User: The target is the phage integrase SAM-like domain-containing protein from Limosilactobacillus reuteri, possibly just one domain of it.
Target sequence: MVQVGKKRAIKFWKYYKEWYETYKYGDVRDVTYQRYILTGKQIKKLAPDLMLDKITRADIQKLINAYGQTHEKVTVRNFYRLLEAPIRDAVYEGWISRDPCYKIRITSQVRRKRNLRNG
The starting binder is an antibody Fv, with heavy chain HC and light chain LC, each numbered sequentially: VH: EVQLVESGGGLVQPGRSLRLSCAASGFTFDDYYMHWVRQAPGKGLEWVSGISPSGRFMGYADSVKGRFTISRDNAKNSLYLQMNSLRAEDTALYYCAKISDGDGYYSFAMDVWGQGTMVTVSS VL: DIQMTQSPSSVSASVGDRVTITCRATQGINRQLAWYQQKPGKAPKLLIYAASSLQSGVPSRFSGSGSGTDFTLTISSLQPEDFATYYCQQLRPFSSTFGGGTKVEIK

Here is the predicted structure of the unmutated complex.
């Protein structure tokens, strides 16, 4: 049974990793857990200095837009879905003062090619 | 070299308190989960408590919940166990353990242990 | 909570013997299983993690197998330094259960 401690300064990617290790380790299938691992690595790559307690709606939108520069829309939507619960938990605990995930737009600069076309 | 050194054990009466410490060296302490495990004389291993690298999440065995508090001070590379309302059943050698952190699912294990500090709770 | 049952509680064996220790969980734990060796007066030492992965520096005569509820540690050819007590462990970040231990003694 997990207890939750006092607010502390922490990088967002590090919180994300602790969150999925806390709530998903042992409770999800291998492929689902791998998606959390890969998502955490992408947060670290794209927003290495973003602090959990200073995260804003604009910061989340910037992260989504950055990921969308090299990934198609479906992939970006799946990435975003894996952020929602840990952020909502941080808001509930008072570690983020306002929900930064309000009305986030899923954007992508990459369009998916059809599997039936080679050319 | 990775090392963990426990201290703070001793002989105490039931109902009293002790605070155990674990000094860590040779690794980046705030990257790793840390746990306490105890072993009563002549008995097996019993998990006591664990804490996340940031100290933000913690867990306790049912037998100690409400009486023991795990904490860490990452600036001092130290792990602590505050033990209140001690009982005779808490008599044991208390180890701190570092949890390995791999990228694989199921990779968590206690890869480094200290040598333990003895707690004896007796009238 | 998940309980871990080890068997046998002790085994007497000769140098060179194959020794097999089993561990059973009361619920499926996938591969959340580690094995430890403990010699008298010493801290436990990690042998196997993720049910079957050998820890660095551990001799290849140790192997682990199993998933779900039934797990085995095997020592393929027992050496004098392998006399010890062995524990299995289910480990999550904030909860864990050890088996009761298996003492391996020389005949």
């Amino acid at each position: 049974m997990v207890q939750v401690g006092k607010k502390r300064a922490i990088k967002f990617w590090k919180y994300y990793k602790e969150w999925y290790e806390t709530y998903k380790y042992g409770d999800v299938r291998d492929v689902t857990y791998q998606r959390y691992i890969l998502t955490g690595k992408q947060i670290k790559k794209l927003a290495p200095d973003l602090m959990l307690d200073k995260i804003t709606r604009a910061d989340i939108q910037k992260l989504i837009n950055a990921y969308g520069q090299t990934h198609e829309k479906v992939t970006v939507r799946n990435f975003y879905r894996l952020l929602e619960a840990p952020i909502r938990d941080a808001v509930y605990e008072g570690w983020i003062s306002r929900d930064p995930c309000y009305k986030i737009r899923i954007t992508s600069q990459v369009r998916r090619k059809r599997n039936l076309r080679n050319g | 070299e990775v090392q963990l050194v426990e201290s703070g054990g001793g002989l105490v009466q039931p109902g009293r308190s002790l605070r155990l410490s674990c000094a860590a060296s040779g690794f980046t302490f705030d990257d790793y989960y840390m746990h306490w495990v105890r072993q009563a004389p002549g008995k097996g291993l019993e998990w006591v408590s664990g804490i996340s690298p940031s100290g933000r999440f913690m867990g306790y065995a049912d037998s100690v919940k409400g009486r023991f508090t795990i904490s860490r001070d990452n600036a001092k590379n130290s792990l602590y166990l505050q033990m209140n309302s001690l009982r005779a059943e808490d008599t044991a050698l208390y180890y701190c353990a570092k949890i390995s952190d791999g990228d694989g699912y199921y990779s968590f294990a206690m890869d480094v242990w200290g040598q333990g500090t003895m707690v004896t709770v007796s009238s | 909570d998940i309980q871990m049952t080890q068997s046998p509680s002790s085994v007497s064996a000769s140098v060179g013997d194959r020794v097999t220790i089993t561990c059973r969980a009361t619920q499926g734990i996938n591969r959340q299983l580690a094995w430890y060796q403990q010699k008298p007066g010493k801290a436990p030492k990690l042998l196997i993690y993720a049910a079957s992965s050998l820890q660095s520096g551990v001799p290849s005569r140790f192997s682990g197998s199993g998933s779900g509820t039934d797990f085995t540690l095997t020592i393929s050819s027992l050496q004098p330094e392998d006399f010890a007590t062995y524990y299995c462990q289910q480990l999550r970040p904030f909860s864990s259960t050890f088996g009761g231990g298996t003492k391996v003694e020389i005949k």
Every structure and every outcome discussed here is a model's prediction; none was measured in an experiment.
The first mutant is HC S54P/F57Y/F108L. S54, in CDR-H2, bonds to the target's E18 through both its backbone and its side chain. F57, in the same loop, lies among target residues V2, V4, Y15, E18, T22, Y23 and W95. F108, in CDR-H3, rests on target E21 and Y25 and makes a backbone H-bond to Y25. State how this triple swap alters the interaction between the binder and the target.

Advisor: The interaction is predicted to be greatly diminished, so the starting design stays the running best. The model finds no placement it can trust for this mutant, so there are no new contacts to read. Proline lacks both serine's hydroxyl and a backbone N–H, which may put the E18 bonds at risk, but three swaps came together and the loss can't be pinned on any one.

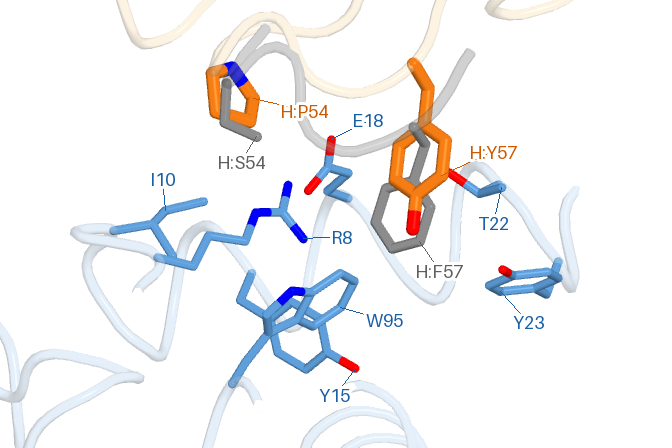
HC S54P and F57Y beside target residues E18, Y15, Y23 and W95, with the old side chains in gray, the new ones in orange and the target in blue. The close-ups each come from a single predicted structure, whose polar contacts are dashed; some don't hold up in repeat predictions, and the text doesn't count them.

User: Next is HC R56V, a single swap in CDR-H2. R56 pairs backbone to backbone with target G5, its side chain H-bonds to the backbone of R8, and it lies against Y15 and W95. Does this mutant retain less affinity for the target than the running best?

Advisor: No, it is predicted to hold more, and it becomes the running best, so V56 is carried forward. V56 keeps the pairing with G5 and the contact with W95, but gives up R8 and Y15. Nearby, F57 picks up target W19 and loses W95, and the salt bridge from HC D31 to target K14 disappears. So the gain comes despite fewer polar links. A likely reason is that a small nonpolar side chain suits the spot beside W95, and no longer sets a positive charge near the target's own R8.

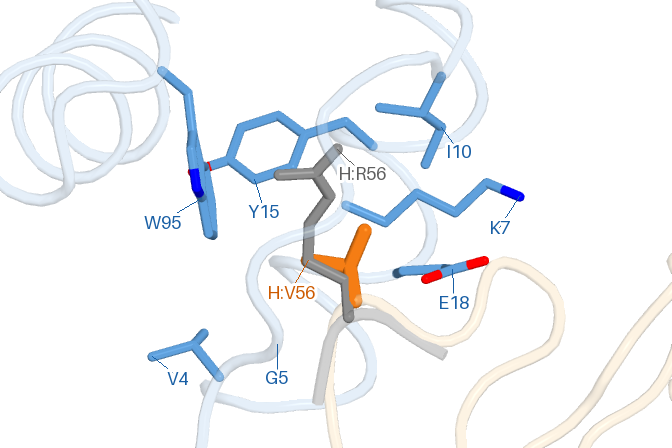
HC R56V with target residues G5, Y15 and W95.

User: Now HC Y105F, in CDR-H3. Y105 sits against target Y25, G26, D30 and Y33, and its side chain H-bonds to the backbone of G26 and V28. The swap removes only the hydroxyl. Is binding to the target enhanced?

Advisor: No, it is predicted to be essentially unaltered, and Y105 stays. F105 still lies on target D30 and Y33 and adds Q34, but it loses the two backbone bonds and its contact with Y25 and G26. The aromatic ring that both residues share may supply most of what this position offers.

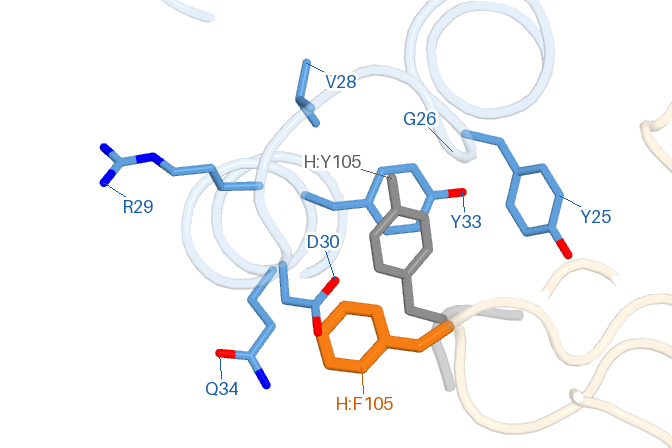
HC Y105F with target residues G26, V28, D30 and Y33.

User: The next mutant joins HC S54G/Y106F with LC F94D. In the running best, S54 touches target I10 as well as making its two kinds of bond to E18. Y106, in CDR-H3, has a backbone H-bond to Y25 and a side-chain H-bond to the target's D30. LC F94, in CDR-L3, covers V2 and T22. State how these swaps alter the interaction.

Advisor: The interaction is predicted to be diminished, and none of the three is kept. G54 holds only the backbone bond to E18. F106 now lies on Y25 and G26 without its bond to D30, and LC D94 just grazes T22. The backbone pairings of HC V56 with G5 and HC M58 with Q3 also go. Glycine has no side chain to replace serine's link to E18, which may contribute, but the swaps can't be told apart here.

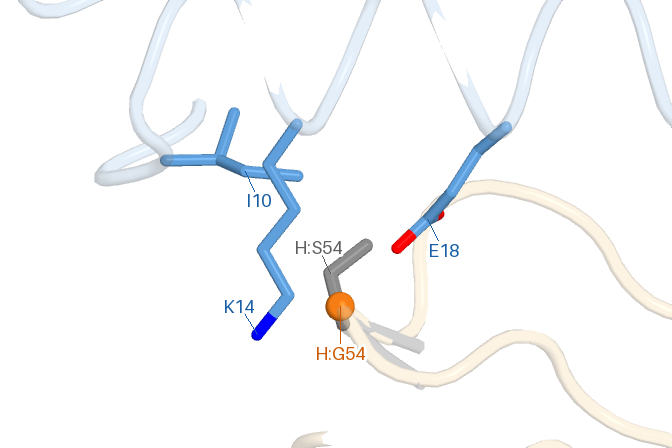
HC S54G with target residues I10, K14 and E18.

User: Try HC S54R alone, then. The same serine, with its I10 contact and its backbone and side-chain bonds to E18, gives way to a long, positively charged residue facing an acidic one. Does this mutant retain less affinity than the running best?

Advisor: Yes, it is predicted to retain far less, so S54 stays. R54 keeps the backbone bond to E18 and lies along I10, K14 and E18, so it touches more of the target than serine did. But it also comes close to K14, which carries the same charge, and HC D30 loses its backbone bond to that lysine. Repulsion from K14 is a plausible cause, and the attraction to E18 evidently doesn't make up for it in the model.

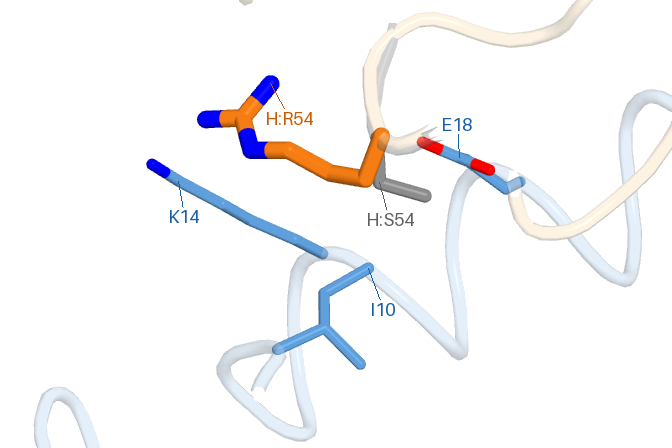
HC S54R with target residues I10, K14 and E18.

User: What about HC S54V, which is close to serine in size but nonpolar? Again the contacts at stake are I10 and the two bonds to E18. Is binding enhanced?

Advisor: No, it is predicted to be strongly diminished, and S54 remains. V54 still touches I10 and keeps the backbone bond to E18, but the side-chain bond is gone, and so is HC D30's bond to K14. Valine can't form a side-chain H-bond, which probably matters next to a charged glutamate.

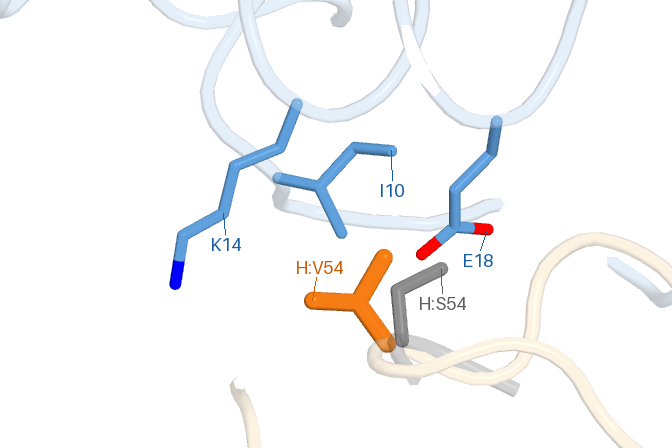
HC S54V with target residues I10, K14 and E18.

User: The next mutant combines HC Y33W/G104Y with LC F94N. Y33, in CDR-H1, H-bonds to target E21 and lies against it. G104, in CDR-H3, has no steady contact with the target. LC F94 covers V2 and T22. State how the three swaps alter the interaction.

Advisor: The interaction is predicted to be enhanced. This mutant becomes the running best, and W33, Y104 and LC N94 are all carried forward. The contacts hardly explain it: W33 keeps the H-bond to E21 but less of the surface contact, Y104 only brushes I37, and N94 only brushes T22. LC R92 gains a side-chain H-bond to the backbone of Y25, while HC Y106 loses its own backbone bond there. The credit belongs to the set, not to any one swap.

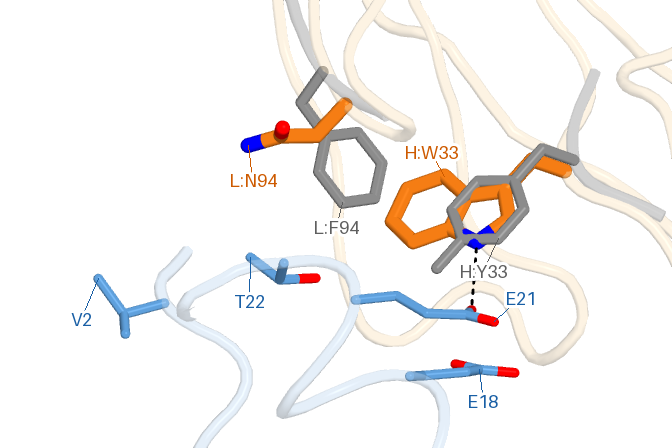
HC Y33W and LC F94N with target residues V2, E21 and T22.

User: Back to CDR-H2 with HC V56L. V56 now touches only W95, and leucine reaches a little further. Does this mutant retain less affinity than the running best?

Advisor: No, it is predicted to retain about the same, and V56 stays. L56 touches I10 and Y15 as well as W95, yet the extra contact brings no predicted gain. Both side chains are nonpolar, which may be what counts most here.

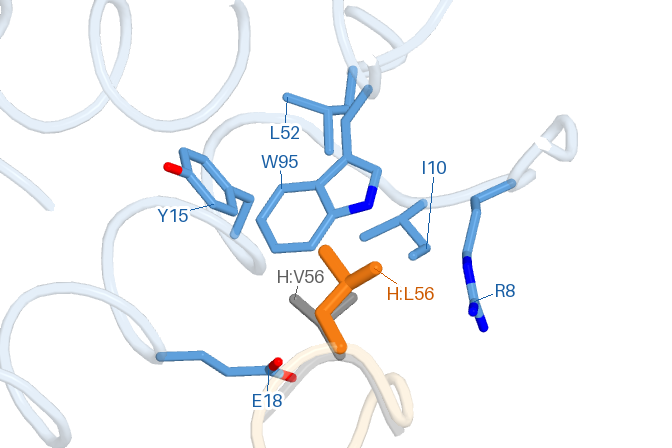
HC V56L with target residues I10, Y15 and W95.

User: Now three light-chain swaps, LC N30Y/Q32A/N94R. N30, in CDR-L1, grazes target G26. Q32, in the same loop, lies against Y25, and N94 grazes T22. Is binding enhanced?

Advisor: No, it is predicted to be essentially unaltered, and none of the three is kept. Y30 spreads over G26, D27, V28 and R29, A32 still touches Y25, and R94 lies on T22 with an H-bond to Y23. Against that, HC Y105 loses contact with G26 and LC R92 comes away from the side of Y25. The gains and losses may simply offset each other.

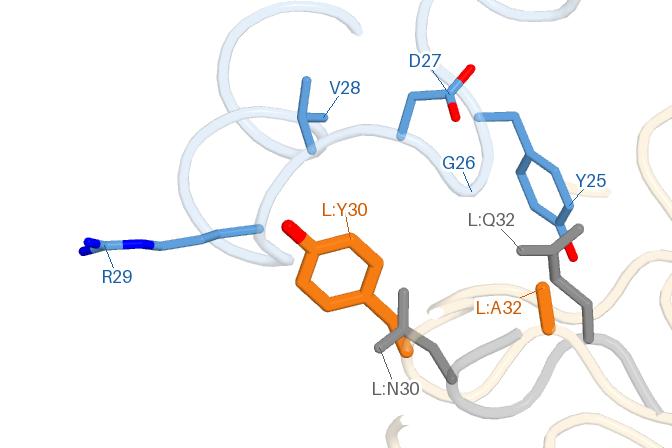
LC N30Y and Q32A with target residues Y25, G26, D27, V28 and R29.

User: Next, HC S52N. S52, in CDR-H2, H-bonds to E18 and sits against it. Asparagine is also polar, only larger. State how the swap alters the interaction.

Advisor: The interaction is predicted to be greatly diminished, and S52 stays. N52 still H-bonds to E18, so that bond alone isn't enough. The neighbors suffer: P53 comes off E18, S54 leaves I10 and HC D30 loses its bond to K14, although S54 finds a new one to R8. Asparagine's extra bulk may disturb a close fit.

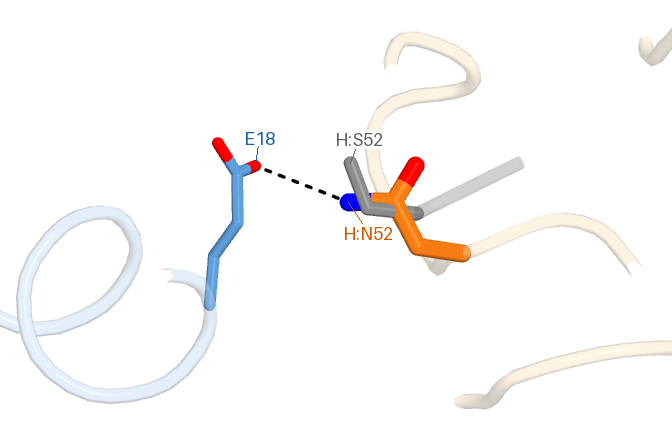
HC S52N with target residue E18.

User: And HC S52L/D103F with LC N94L? S52 has the same bond and contact with E18, while D103, in CDR-H3, grazes I37 and N94 grazes T22. Does this mutant retain less affinity than the running best?

Advisor: Yes, far less by prediction, and all three swaps are dropped. L52 touches E18 but no longer bonds to it, F103 still only grazes I37, and LC L94 finds nothing steady. HC D31 forms a salt bridge with K14 and W33 spreads onto E21 and T22, but S54 loses I10 and F57 loses Y15. Leucine's inability to H-bond to E18 may be part of it, though the swaps aren't separated.

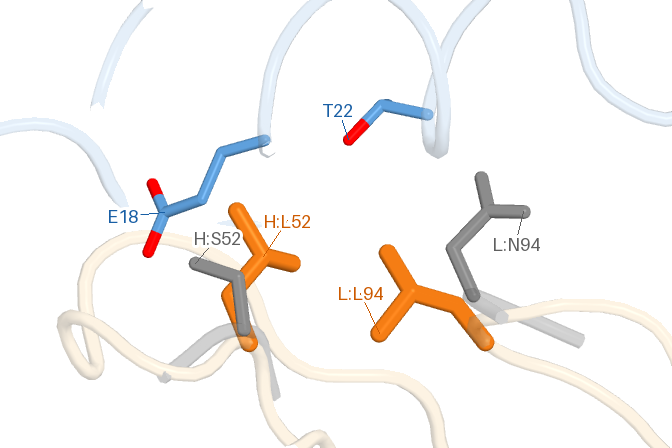
HC S52L and LC N94L with target residues E18 and T22.

User: Now HC S52D/G102Y with LC N30L. S52 again bonds to E18, G102 in CDR-H3 grazes E21, and LC N30 grazes G26. Is binding enhanced?

Advisor: No, it is predicted to be strongly diminished, and the running best stands. D52 now lies against E18 with the same negative charge, a likely source of repulsion. Y102 rests on E21, and LC L30 only brushes the target's D30. HC Y105 also loses Y25 and G26, so the aspartate can't be given all the blame.

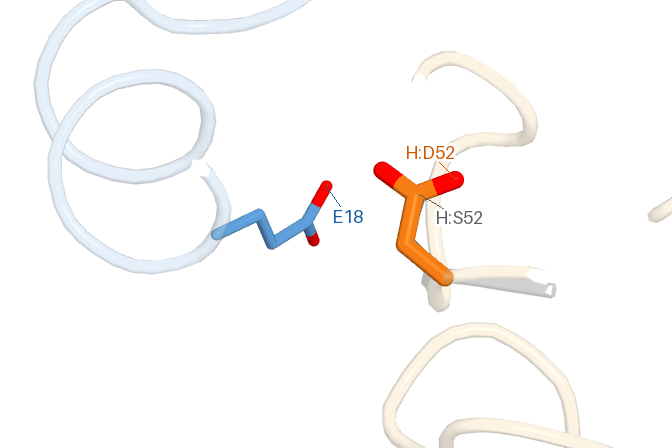
HC S52D with target residue E18.

User: Consider HC D30N, in CDR-H1. D30 makes a backbone H-bond to target K14, and the swap removes its negative charge. State how it alters the interaction.

Advisor: It is predicted to leave the interaction essentially unaltered, and D30 is kept. N30 makes the same backbone bond to K14. Since the backbone does the work, the charge on the side chain seems to matter little.

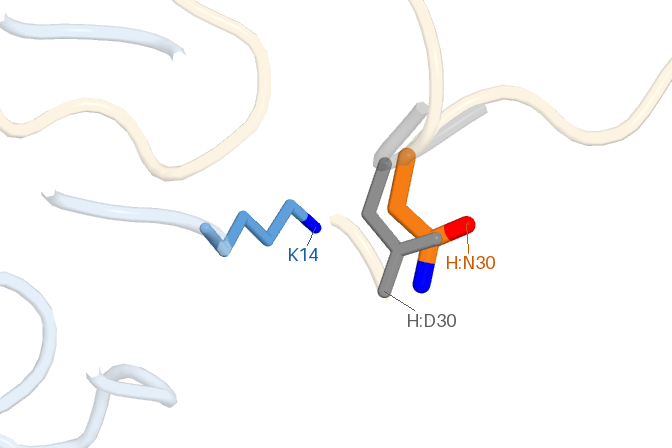
HC D30N with target residue K14.

User: Next is HC S52H/S54I/F108P. Both serines bond to E18, S54 also touches I10, and F108 lies against E21 and Y25. Does this mutant retain less affinity than the running best?

Advisor: Yes, it is predicted to retain far less, and all three swaps are dropped. The model gives no dependable placement, so new contacts can't be described. Both serines are replaced by bulkier residues, which may not fit, but proline at 108 could be just as much to blame.

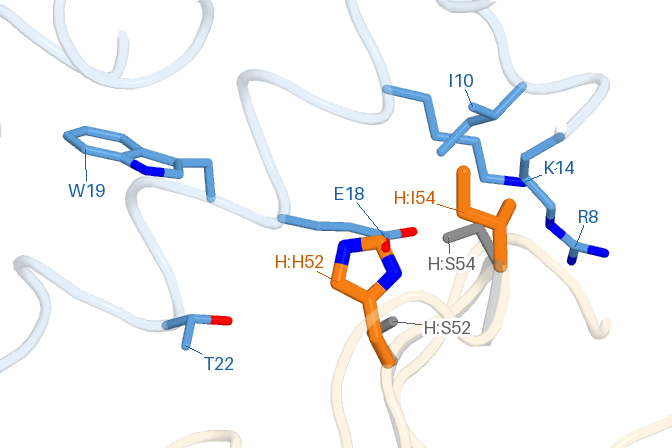
HC S52H and S54I, laid onto the pose of the design they were made from, with target residues I10, K14 and E18.

User: What of HC S54H/G55Y/Y106M? S54 has its I10 contact and E18 bonds, G55 in CDR-H2 grazes R8, and Y106 grazes Y25 and the target's D30. Is binding enhanced?

Advisor: No, it is predicted to be diminished, and the running best is unchanged. H54 keeps both bonds to E18 and touches I10 and K14, while Y55 grazes E18 and M106 lies on target D30, Y33 and I37. But the whole pose shifts. HC D101 and D103 form salt bridges with K17, while HC D30 loses K14 and Y105 loses Y25 and G26. The added bulk may force that shift, though which swap drives it is unclear.

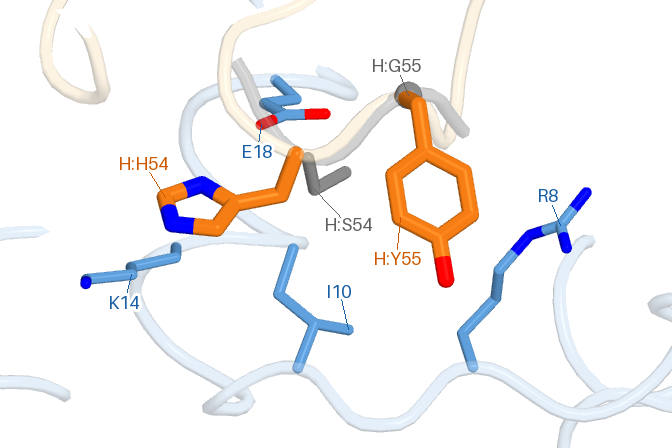
HC S54H and G55Y with target residues R8, I10, K14 and E18.

User: Then HC G55S alone, a much smaller change at a residue that only grazes R8. State how it alters the interaction.

Advisor: It is predicted to leave the interaction essentially unaltered, and G55 stays. S55 grazes R8 just as glycine did, so a small residue with so little contact has little to change.

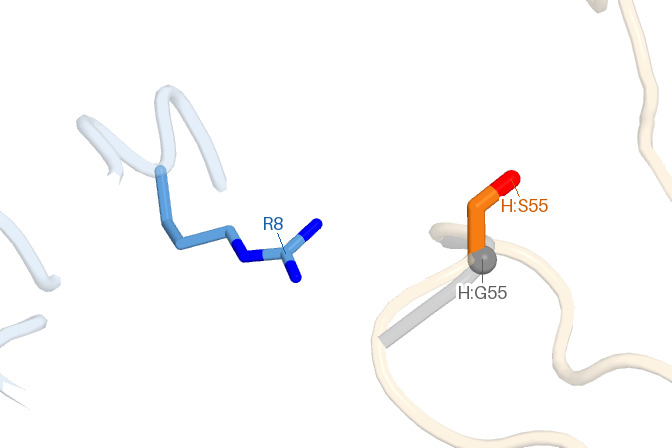
HC G55S with target residue R8.

User: And HC S54Y/D103P/Y106K? S54 holds E18 and touches I10, D103 grazes I37, and Y106 grazes Y25 and the target's D30. Does this mutant retain less affinity than the running best?

Advisor: Yes, it is predicted to retain less, and none of the swaps is kept. Y54 lies across I10, K14 and E18 and H-bonds to K14, but keeps only the backbone bond to E18. P103 touches K17, and K106 has no steady contact. HC D30 loses K14 and Y105 loses G26. Tyrosine's bulk may be too much for this spot, but the three swaps can't be separated.

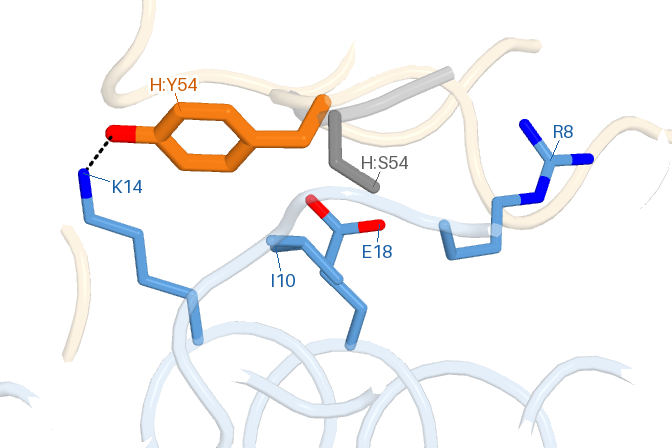
HC S54Y with target residues I10, K14 and E18.

User: So which design comes out on top, and what does this target want from a binder?

Advisor: The overall best is the mutant that added HC Y33W/G104Y and LC F94N to HC R56V. It is predicted to bind far better than the starting design.
Final sequence: VH: EVQLVESGGGLVQPGRSLRLSCAASGFTFDDYWMHWVRQAPGKGLEWVSGISPSGVFMGYADSVKGRFTISRDNAKNSLYLQMNSLRAEDTALYYCAKISDGDYYYSFAMDVWGQGTMVTVSS VL: DIQMTQSPSSVSASVGDRVTITCRATQGINRQLAWYQQKPGKAPKLLIYAASSLQSGVPSRFSGSGSGTDFTLTISSLQPEDFATYYCQQLRPNSSTFGGGTKVEIK

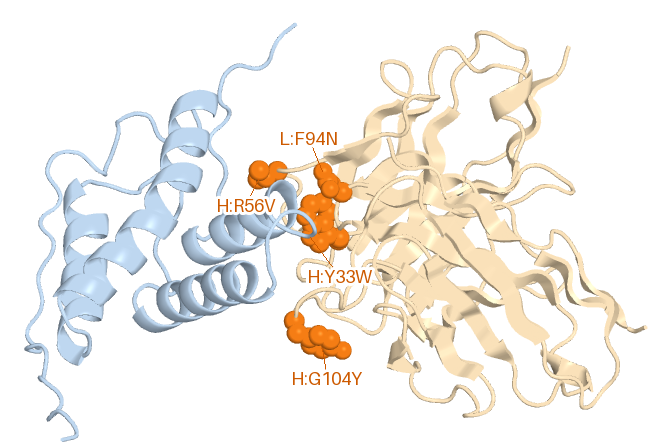
The whole final complex, with the target in pale blue, the binder in pale orange and the side chains that differ from the start as orange spheres.

The predictions favor small, polar serines at HC 52 and 54, facing E18. S52N, S54R and S54V each cost a great deal alone, and every combination that replaced either serine also lost. An H-bond to E18 isn't sufficient, since N52 kept one. Best avoided are bulk at these two positions, a positive charge near K14 and a negative one against E18.

At HC 56, they favor a modest nonpolar residue near W95: valine beat arginine, and leucine matched valine. HC F57 fills a largely aromatic patch around Y15, W19 and Y23, but its only swap came in a failed trio, so keeping it is the cautious choice. HC 105 wants an aromatic ring, with or without the hydroxyl. HC F108 lies on E21 and Y25, and its swaps were tried only in losing combinations.

W33 bonds to E21 in the best design, but its benefit was never separated from that of Y104 and LC N94. LC R92 reaches D27 through a salt bridge and Y25 through an H-bond. It was never varied, though a positive charge suits that acidic residue. HC D30N and G55S changed little, so those positions offer room for small changes, but not much predicted gain.